The starting design was an 86-residue minibinder set against a ricin-type beta-trefoil lectin domain protein from Gammaproteobacteria.

Target sequence: MIVLRSESSQCLKADKAVAGAKTFVAACDLDQALQRWLLQNSQIQLENTQLCLSVNEISDGQPAVLSNCQKSPKQRWIYRNHSFIVGELALDFTDFPDPIAVFEYHGRANQRWEPLSQLKKLVT

Starting binder sequence: RTRTIHAKANRRARNRRALRRLLRRVLRRARRRARRNRLRDVRIGGFKDGDEVYVRFVVPEDVSPDDFARILNGEFDGNTLTIDLD

In silico complex, binder last:
Amino acid sequence: MIVLRSESSQCLKADKAVAGAKTFVAACDLDQALQRWLLQNSQIQLENTQLCLSVNEISDGQPAVLSNCQKSPKQRWIYRNHSFIVGELALDFTDFPDPIAVFEYHGRANQRWEPLSQLKKLVT
Amino acid sequence: RTRTIHAKANRRARNRRALRRLLRRVLRRARRRARRNRLRDVRIGGFKDGDEVYVRFVVPEDVSPDDFARILNGEFDGNTLTIDLD
């Protein structure tokens, strides 16, 4: 579960479990498979799939989408200062037509995330 | 290629409900102002941070930030434009 700090009880969710699917925020629900993410190998992987959070290009405004997990800078995420960084861009919530995208890092609340459930799984 | 411009609304909100209303109003006014100035290929969104709201403009790279600030009747504070949408 990856919780958005600017909207309490909102979590990162894939639209569907297929390559190319976009991502959104939705009410946090641990029973929703599309909200369960594994953070490993610098990847944000949808649980029980081979699909990883990715961008098609590392540039401002690009949607965060699912793609097949592979070694690529376009799905290499670093968690720093509560933000998920790909290249120099941050995972970002805004009220656009495309719900979740990447933008230049600024550290405001719409770029701050808490990966709560994944940390508990990794410790076990 | 595109350029992203962040603009901060000149008002703060007292609570979460007022903040949501402020964001909706600011976005509506920003979209109207972009249409009045015939800005093409501009994506306009917003977000909340604390008791403030921000508008994000994704514009074509050839749009001058200074010209854009003039259209919005705003002033830069570093890389952030402060705007009055009243």
């Amino acid at each position: 579960m990856i919780v958005l700090r600017s909207e309490s009880s909102q979590c990162l969710k894939a639209d569907k479990a297929v390559a190319g699917a976009k991502t959104f925020v939705a009410a946090c629900d641990l029973d929703q498979a599309l909200q369960r993410w594994l953070l490993q190998n610098s990847q944000i992987q949808l649980e029980n799939t081979q699909l990883c959070l990715s961008v098609n290009e590392i540039s401002d405004g690009q949607p965060a989408v699912l793609s097949n997990c592979q070694k690529s800078p376009k799905q290499r995420w670093i968690y720093r200062n509560h933000s998920f960084i790909v290249g120099e861009l941050a995972l970002d919530f805004t009220d656009f037509p495309d719900p979740i995208a990447v933008f230049e890092y600024h550290g405001r609340a719409n770029q701050r995330w808490e990966p709560l459930s994944q940390l508990k799984k990794l410790v076990t | 290629r595109t350029r992203t411009i962040h603009a901060k609304a000149n008002r703060r909100a007292r609570n979460r409900r007022a903040l949501r209303r402020l964001l909706r109003r600011v976005l509506r006014r920003a979209r109207r102002r972009a249409r009045r100035n015939r800005l093409r290929d501009v994506r306009i969104g917003g977000f909340k941070d604390g008791d403030e709201v921000y508008v994000r403009f994704v514009v074509p790279e050839d749009v001058s930030p200074d010209d854009f600030a003039r259209i919005l009747n705003g002033e830069f504070d570093g890389n952030t434009l402060t705007i009055d949408l009243d």

All structures and binding effects described here were computed, not measured in a laboratory.

The binder lay with its strands against a site made mostly of loops. On its second strand, R43 formed a salt bridge with target D98, G46 paired backbones with target D95, and K48 formed a salt bridge with target E7. Binder F47, D49 and Y54 gathered around target R108, while binder T4, R56 and V58 rested on target F103. Each mutant was made from, and compared with, the best design so far, called the baseline.

## Mutant 1: R16D and R43E

This variant was predicted to bind about as well as the baseline, and was not kept. Binder position 16, in the first helix, lost a slight touch on target S8, and position 43 lost its salt bridge with target D98. That bridge was therefore probably dispensable.

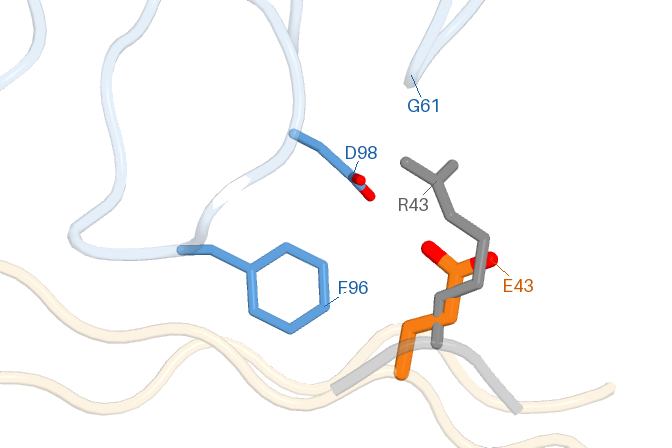
R43E near target G61, F96 and D98, with the old side chain gray, the new one orange and target residues blue. Dashes in these pictures mark polar contacts in a single prediction; only those that persist from model to model count as bonds in the text.

## Mutant 2: F47L

With F47L, predicted binding suffered. The binder's phenylalanine had lain against target H106, R108 and N110, whereas the leucine mutant could not be placed reliably. A flat ring probably suited this surface better than a smaller, branched chain.

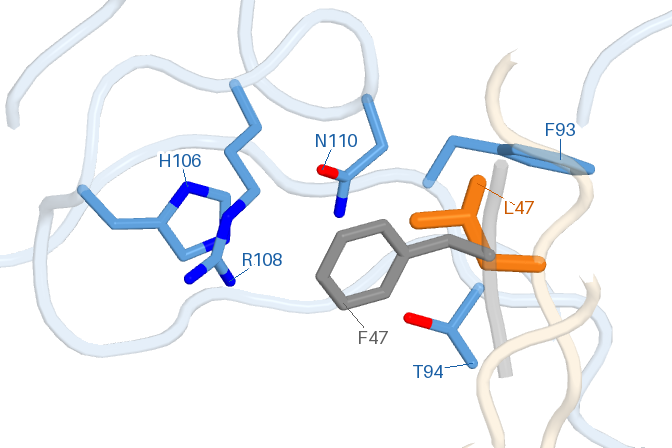
F47L beside target H106, R108 and N110.

## Mutant 3: D49M and Y54F

Modelled binding with D49M and Y54F worsened, and no dependable pose emerged. Binder D49 had hydrogen-bonded to the backbone of target A109, and Y54, on the third strand, to target R108. Both mutations removed polar groups, so either could have been responsible.

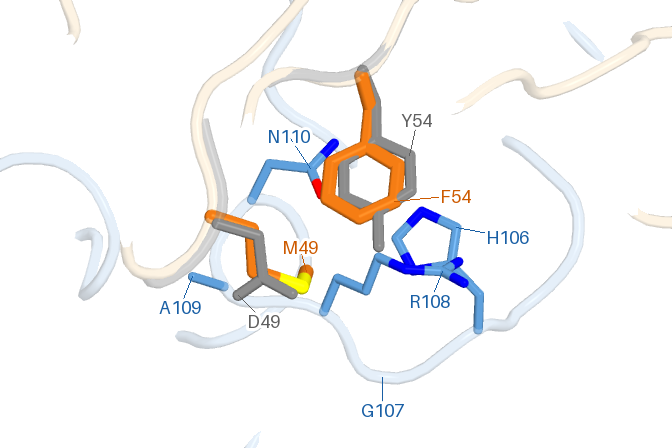
D49M and Y54F, laid onto the earlier pose, near target R108 and A109.

## Mutant 4: R43N and R56K

Predicted affinity following R43N and R56K turned out far higher, and both entered the baseline. Binder K56, on the third strand, kept the arginine's salt bridge with target D92 and its contact with F103, adding a hydrogen bond to T94 and packing against T94 and F96. Binder N43 traded the D98 bridge for contact with target F96, while F47 lost contact with target H106. The slimmer lysine may have fitted better, though neither mutation was tried alone.

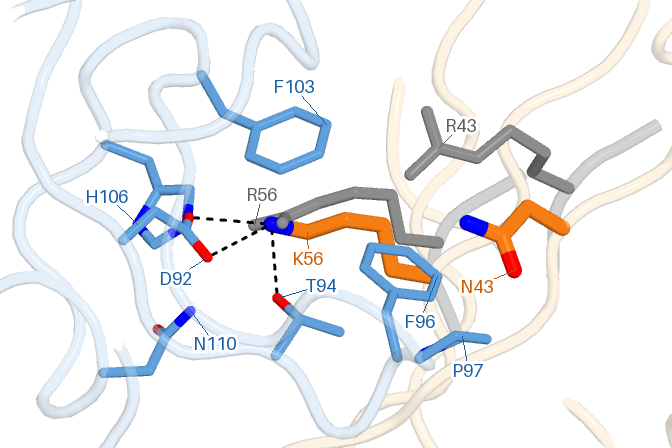
R56K and R43N with target D92, T94, F96 and F103.

## Mutant 5: F47Y and N79R

For this variant, binding was predicted to improve, and both mutations were carried forward. Binder Y47 still lay against target R108 and N110, and gained a hydrogen bond to R108. Binder loop position 79 made no lasting contact before or after, making the tyrosine the likelier, though unproven, cause.

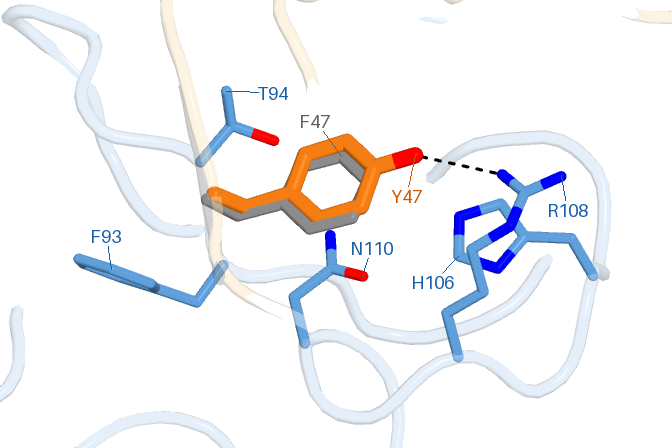
F47Y beside target R108 and N110.

## Mutant 6: D49A and K56R

This pair was predicted to bind far worse, with no credible pose. Alanine removed the binder carboxylate that had sat by target R108 and A109, and arginine displaced the lysine fitted among target D92, T94 and F96. Their separate effects remained unknown.

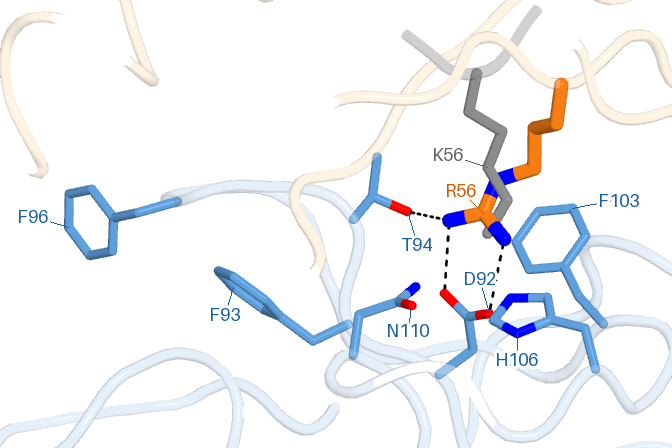
K56R near target D92, T94, F96 and F103.

## Mutant 7: G45E

With G45E, predicted binding suffered severely, and the pose became uncertain. The glycine, on the binder's second strand, had just grazed target T94, D95 and F96. Glutamate probably found too little room there, and may also have been repelled by D95.

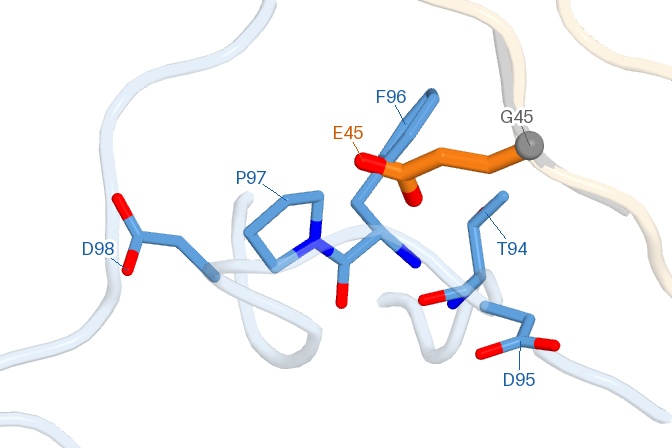
G45E, laid onto the earlier pose, beside target T94, D95 and F96.

## Mutant 8: G45A and Y47W

Computed binding with G45A and Y47W worsened greatly, leaving no reliable placement. Even a methyl group at binder position 45 might have crowded the target loop around D95. However, tryptophan also replaced the hydroxyl-bearing ring next to target R108 with a bulkier one, so the cause was ambiguous.

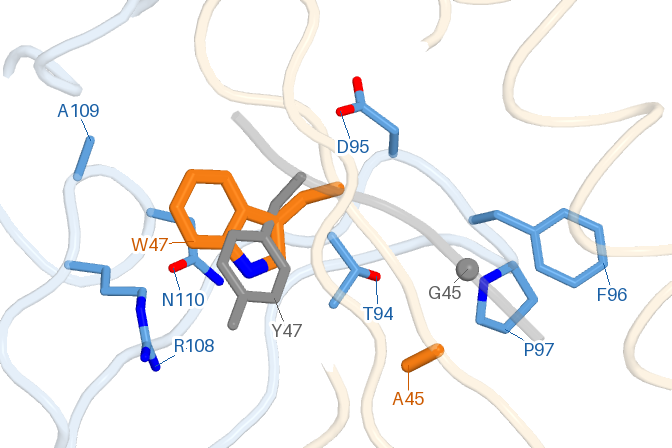
Y47W and G45A with target T94, D95, F96, R108 and N110.

## Mutant 9: T4P and N43R

Predicted affinity following T4P and N43R came out higher, and this became the baseline. On the binder's first strand, P4 gave up threonine's original hydrogen bond to target D60 but nestled against F103 and E104. The restored R43 leaned on target F96, which asparagine had by then only brushed, and binder G46 gained another hydrogen bond to target D95. Closer packing plausibly helped.

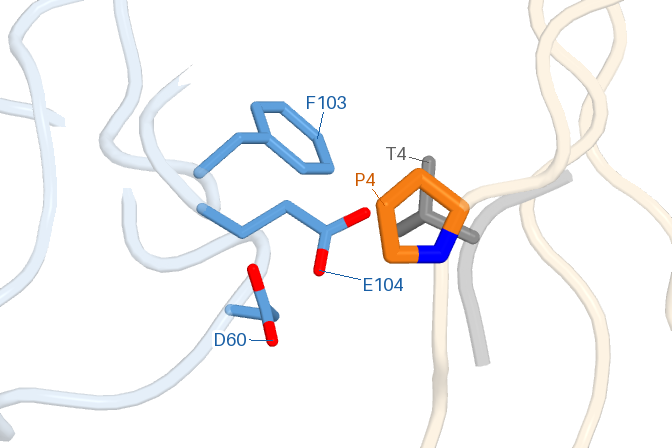
T4P near target D60, F103 and E104.

## Mutant 10: H6Q and L27F

For this variant, modelled binding deteriorated sharply. Binder Q6, on the first strand, gained a hydrogen bond to target R108, while helical position 27 lost its light touch on target D95. Binder R20 picked up a salt bridge with D95, but G46 lost its extra bond there and P4 shifted from target E104 toward D60. The binder may have settled less favorably overall.

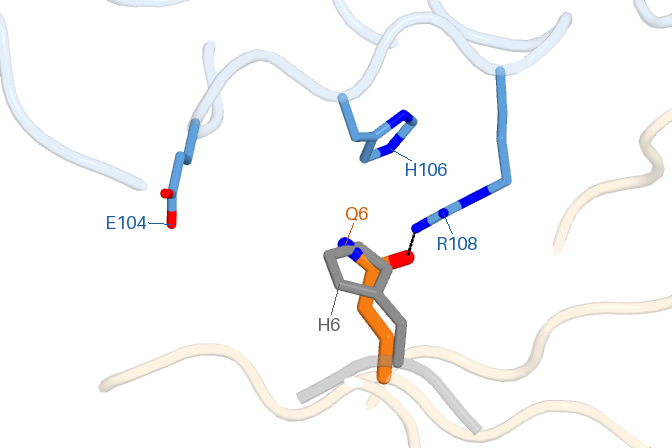
H6Q near target E104, H106 and R108.

## Mutant 11: R43Y and K48L

This mutant was predicted to bind far worse. Binder Y43 hydrogen-bonded to target T94 and D98 and touched F103, but both it and K56 lost contact with F96. Binder L48 could not keep the salt bridge with target E7, which binder R16 took up instead. The new bonds apparently did not make up for those losses.

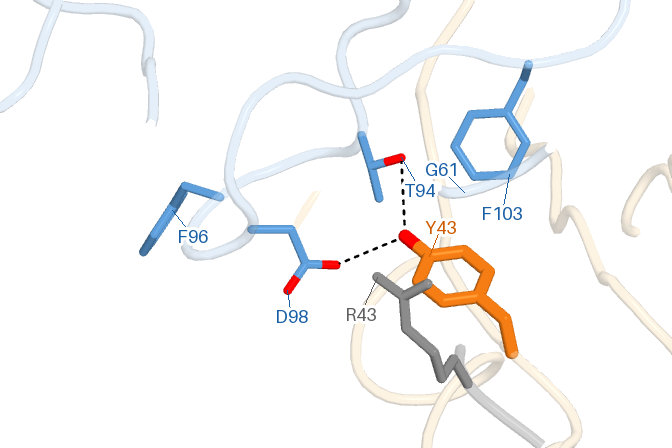
R43Y among target T94, F96, D98 and F103.

## Mutant 12: R20T

With R20T, predicted binding improved, and the mutation was retained. Neither residue at this position in the binder's first helix held a steady contact with the target, so the contacts did not explain the gain.

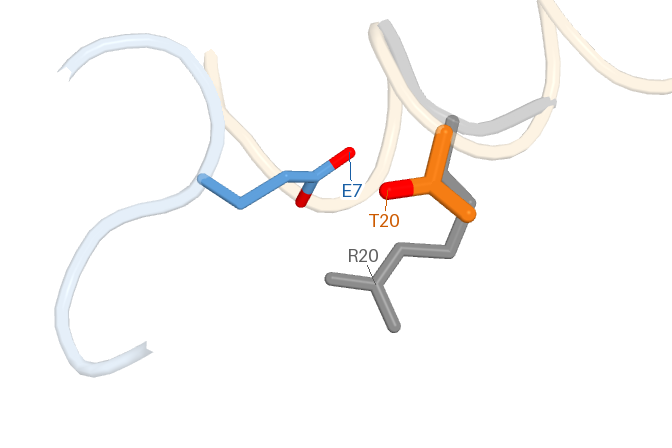
R20T shown with target E7.

## Mutant 13: P4K and G46H

Modelled binding with P4K and G46H worsened greatly. Binder K4 formed a salt bridge with target D60, and H46 kept the backbone pairing with target D95 while packing against it. Yet position 4 left target E104, and binder V58 came off target F103. The larger side chains may have disturbed the fit despite their added contacts.

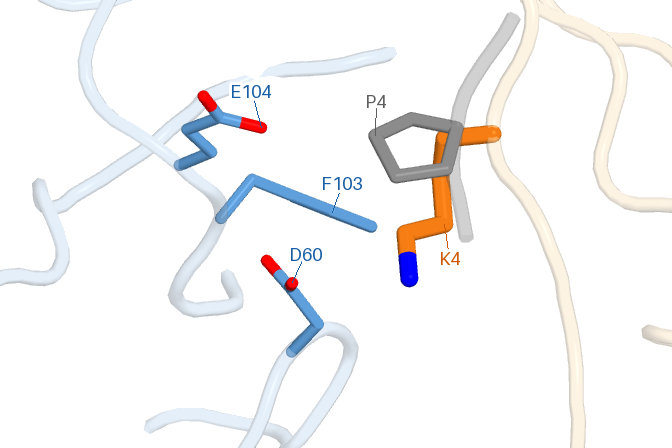
P4K near target D60, F103 and E104.

## Mutant 14: G45I and K48L

Predicted affinity following G45I and K48L turned out far lower, with no trustworthy pose. Isoleucine put bulk where the binder had skimmed target T94, D95 and F96, and leucine removed the charge that paired with target E7. Either could have hurt.

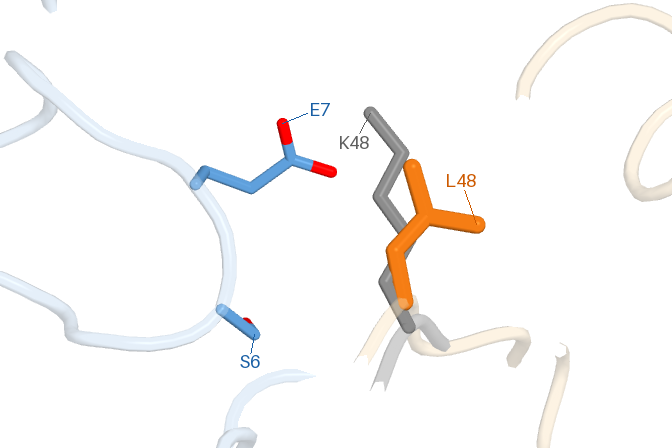
K48L, laid onto the earlier pose, beside target S6 and E7.

## Mutant 15: L27Y and K48E

For this variant, computed binding deteriorated steeply. Binder Y27 only brushed target D95 and P97, and G46 lost its extra bond to D95. Binder E48 set a negative charge beside target E7, and this switch from attraction to repulsion was the likelier cause.

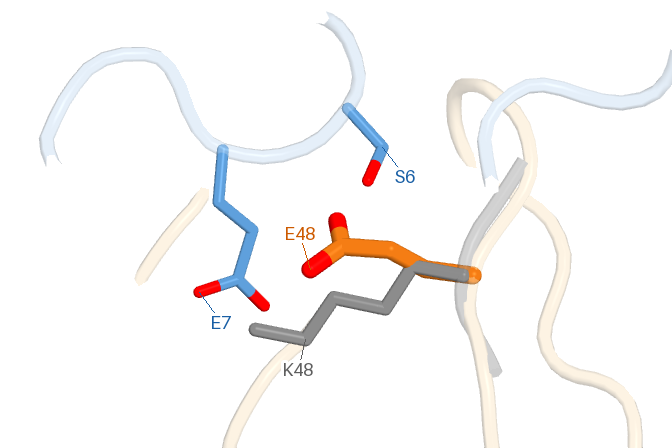
K48E beside target S6 and E7.

## Mutant 16: G45E and Y54R

This pair was predicted to bind far worse and could not be placed with confidence. G45E had already done as much alone. Binder R54 also put a positive charge where tyrosine had bonded to target R108, but its own effect could not be judged.

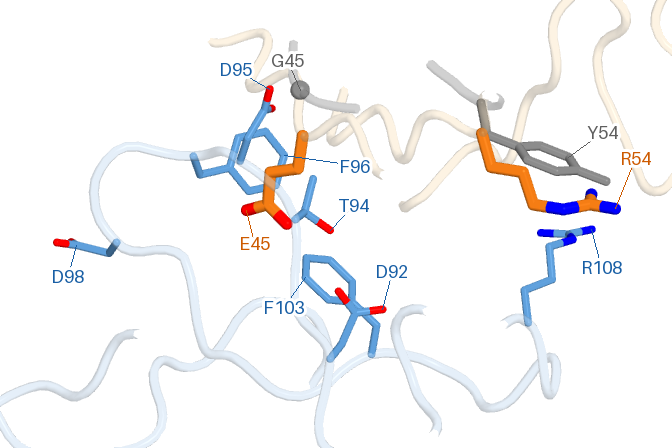
G45E and Y54R, laid onto the earlier pose, with target T94, D95, F96 and R108.

## Mutant 17: P4T and Y47F

With P4T and Y47F, predicted binding suffered heavily. Binder T4 kept contact with target F103 but not E104, F47 lacked the hydrogen bond to target R108, and G46 lost its extra bond to target D95. The double reversion supported proline and tyrosine together without separating them.

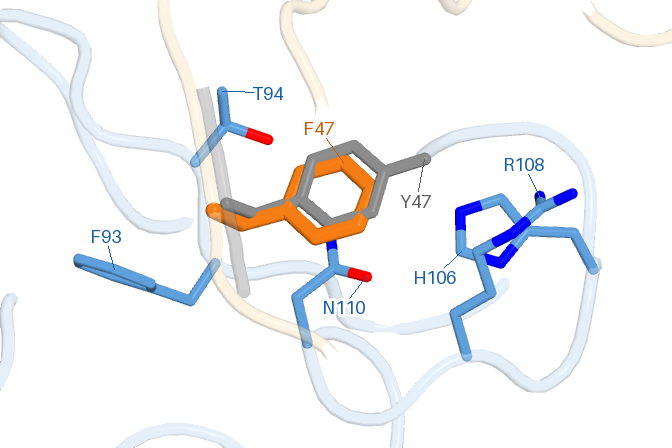
Y47F beside target R108 and N110.

## Mutant 18: Y47K

Modelled binding with Y47K worsened greatly, and no convincing pose remained. The binder lost the ring that had lain against target R108 and N110, and the lysine's charge was probably unwelcome beside that arginine.

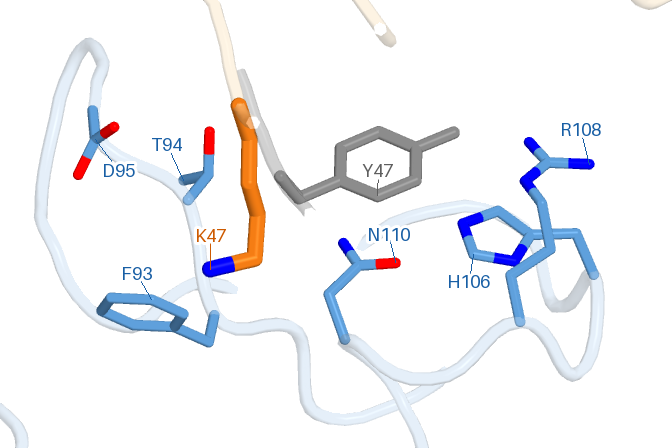
Y47K near target R108 and N110.

## The final design and its target

Mutant 12 was the best overall, predicted to bind far better than the start through a confidently modelled interface. It carried T4P, R20T, F47Y, R56K and N79R, with position 43 back at arginine.

Final binder sequence: RTRPIHAKANRRARNRRALTRLLRRVLRRARRRARRNRLRDVRIGGYKDGDEVYVKFVVPEDVSPDDFARILNGEFDGRTLTIDLD

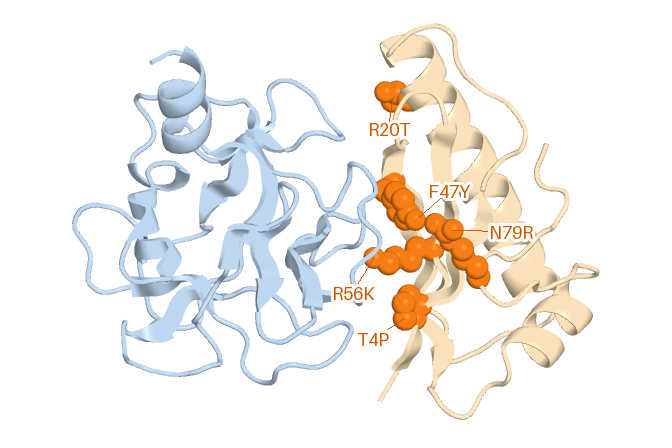
The final complex, with the target pale blue, the binder pale orange and side chains that differ from the start as orange spheres.

The predictions favored a binder strand running close along the target loop at D95, with glycine at 45 and backbone pairing through G46. Around target R108, they favored an aromatic ring at binder position 47, preferably tyrosine, flanked by the polar D49 and Y54. Binder R79 also lay near R108, a like-charge pairing with no demonstrated benefit.

Target F96 and F103 were best covered by binder P4, R43, K56 and V58, with K56 also reaching target D92 and T94. A positive charge at binder position 48 complemented target E7. Most of these preferences came from paired mutations and were correspondingly tentative.

The clearest things to avoid, by these predictions, were glutamate at binder position 45, and probably any side chain there, and leucine or lysine at 47. Removing the charge at 48 or 49 also accompanied weaker predicted binding, and new polar contacts did not compensate when the existing fit was disturbed.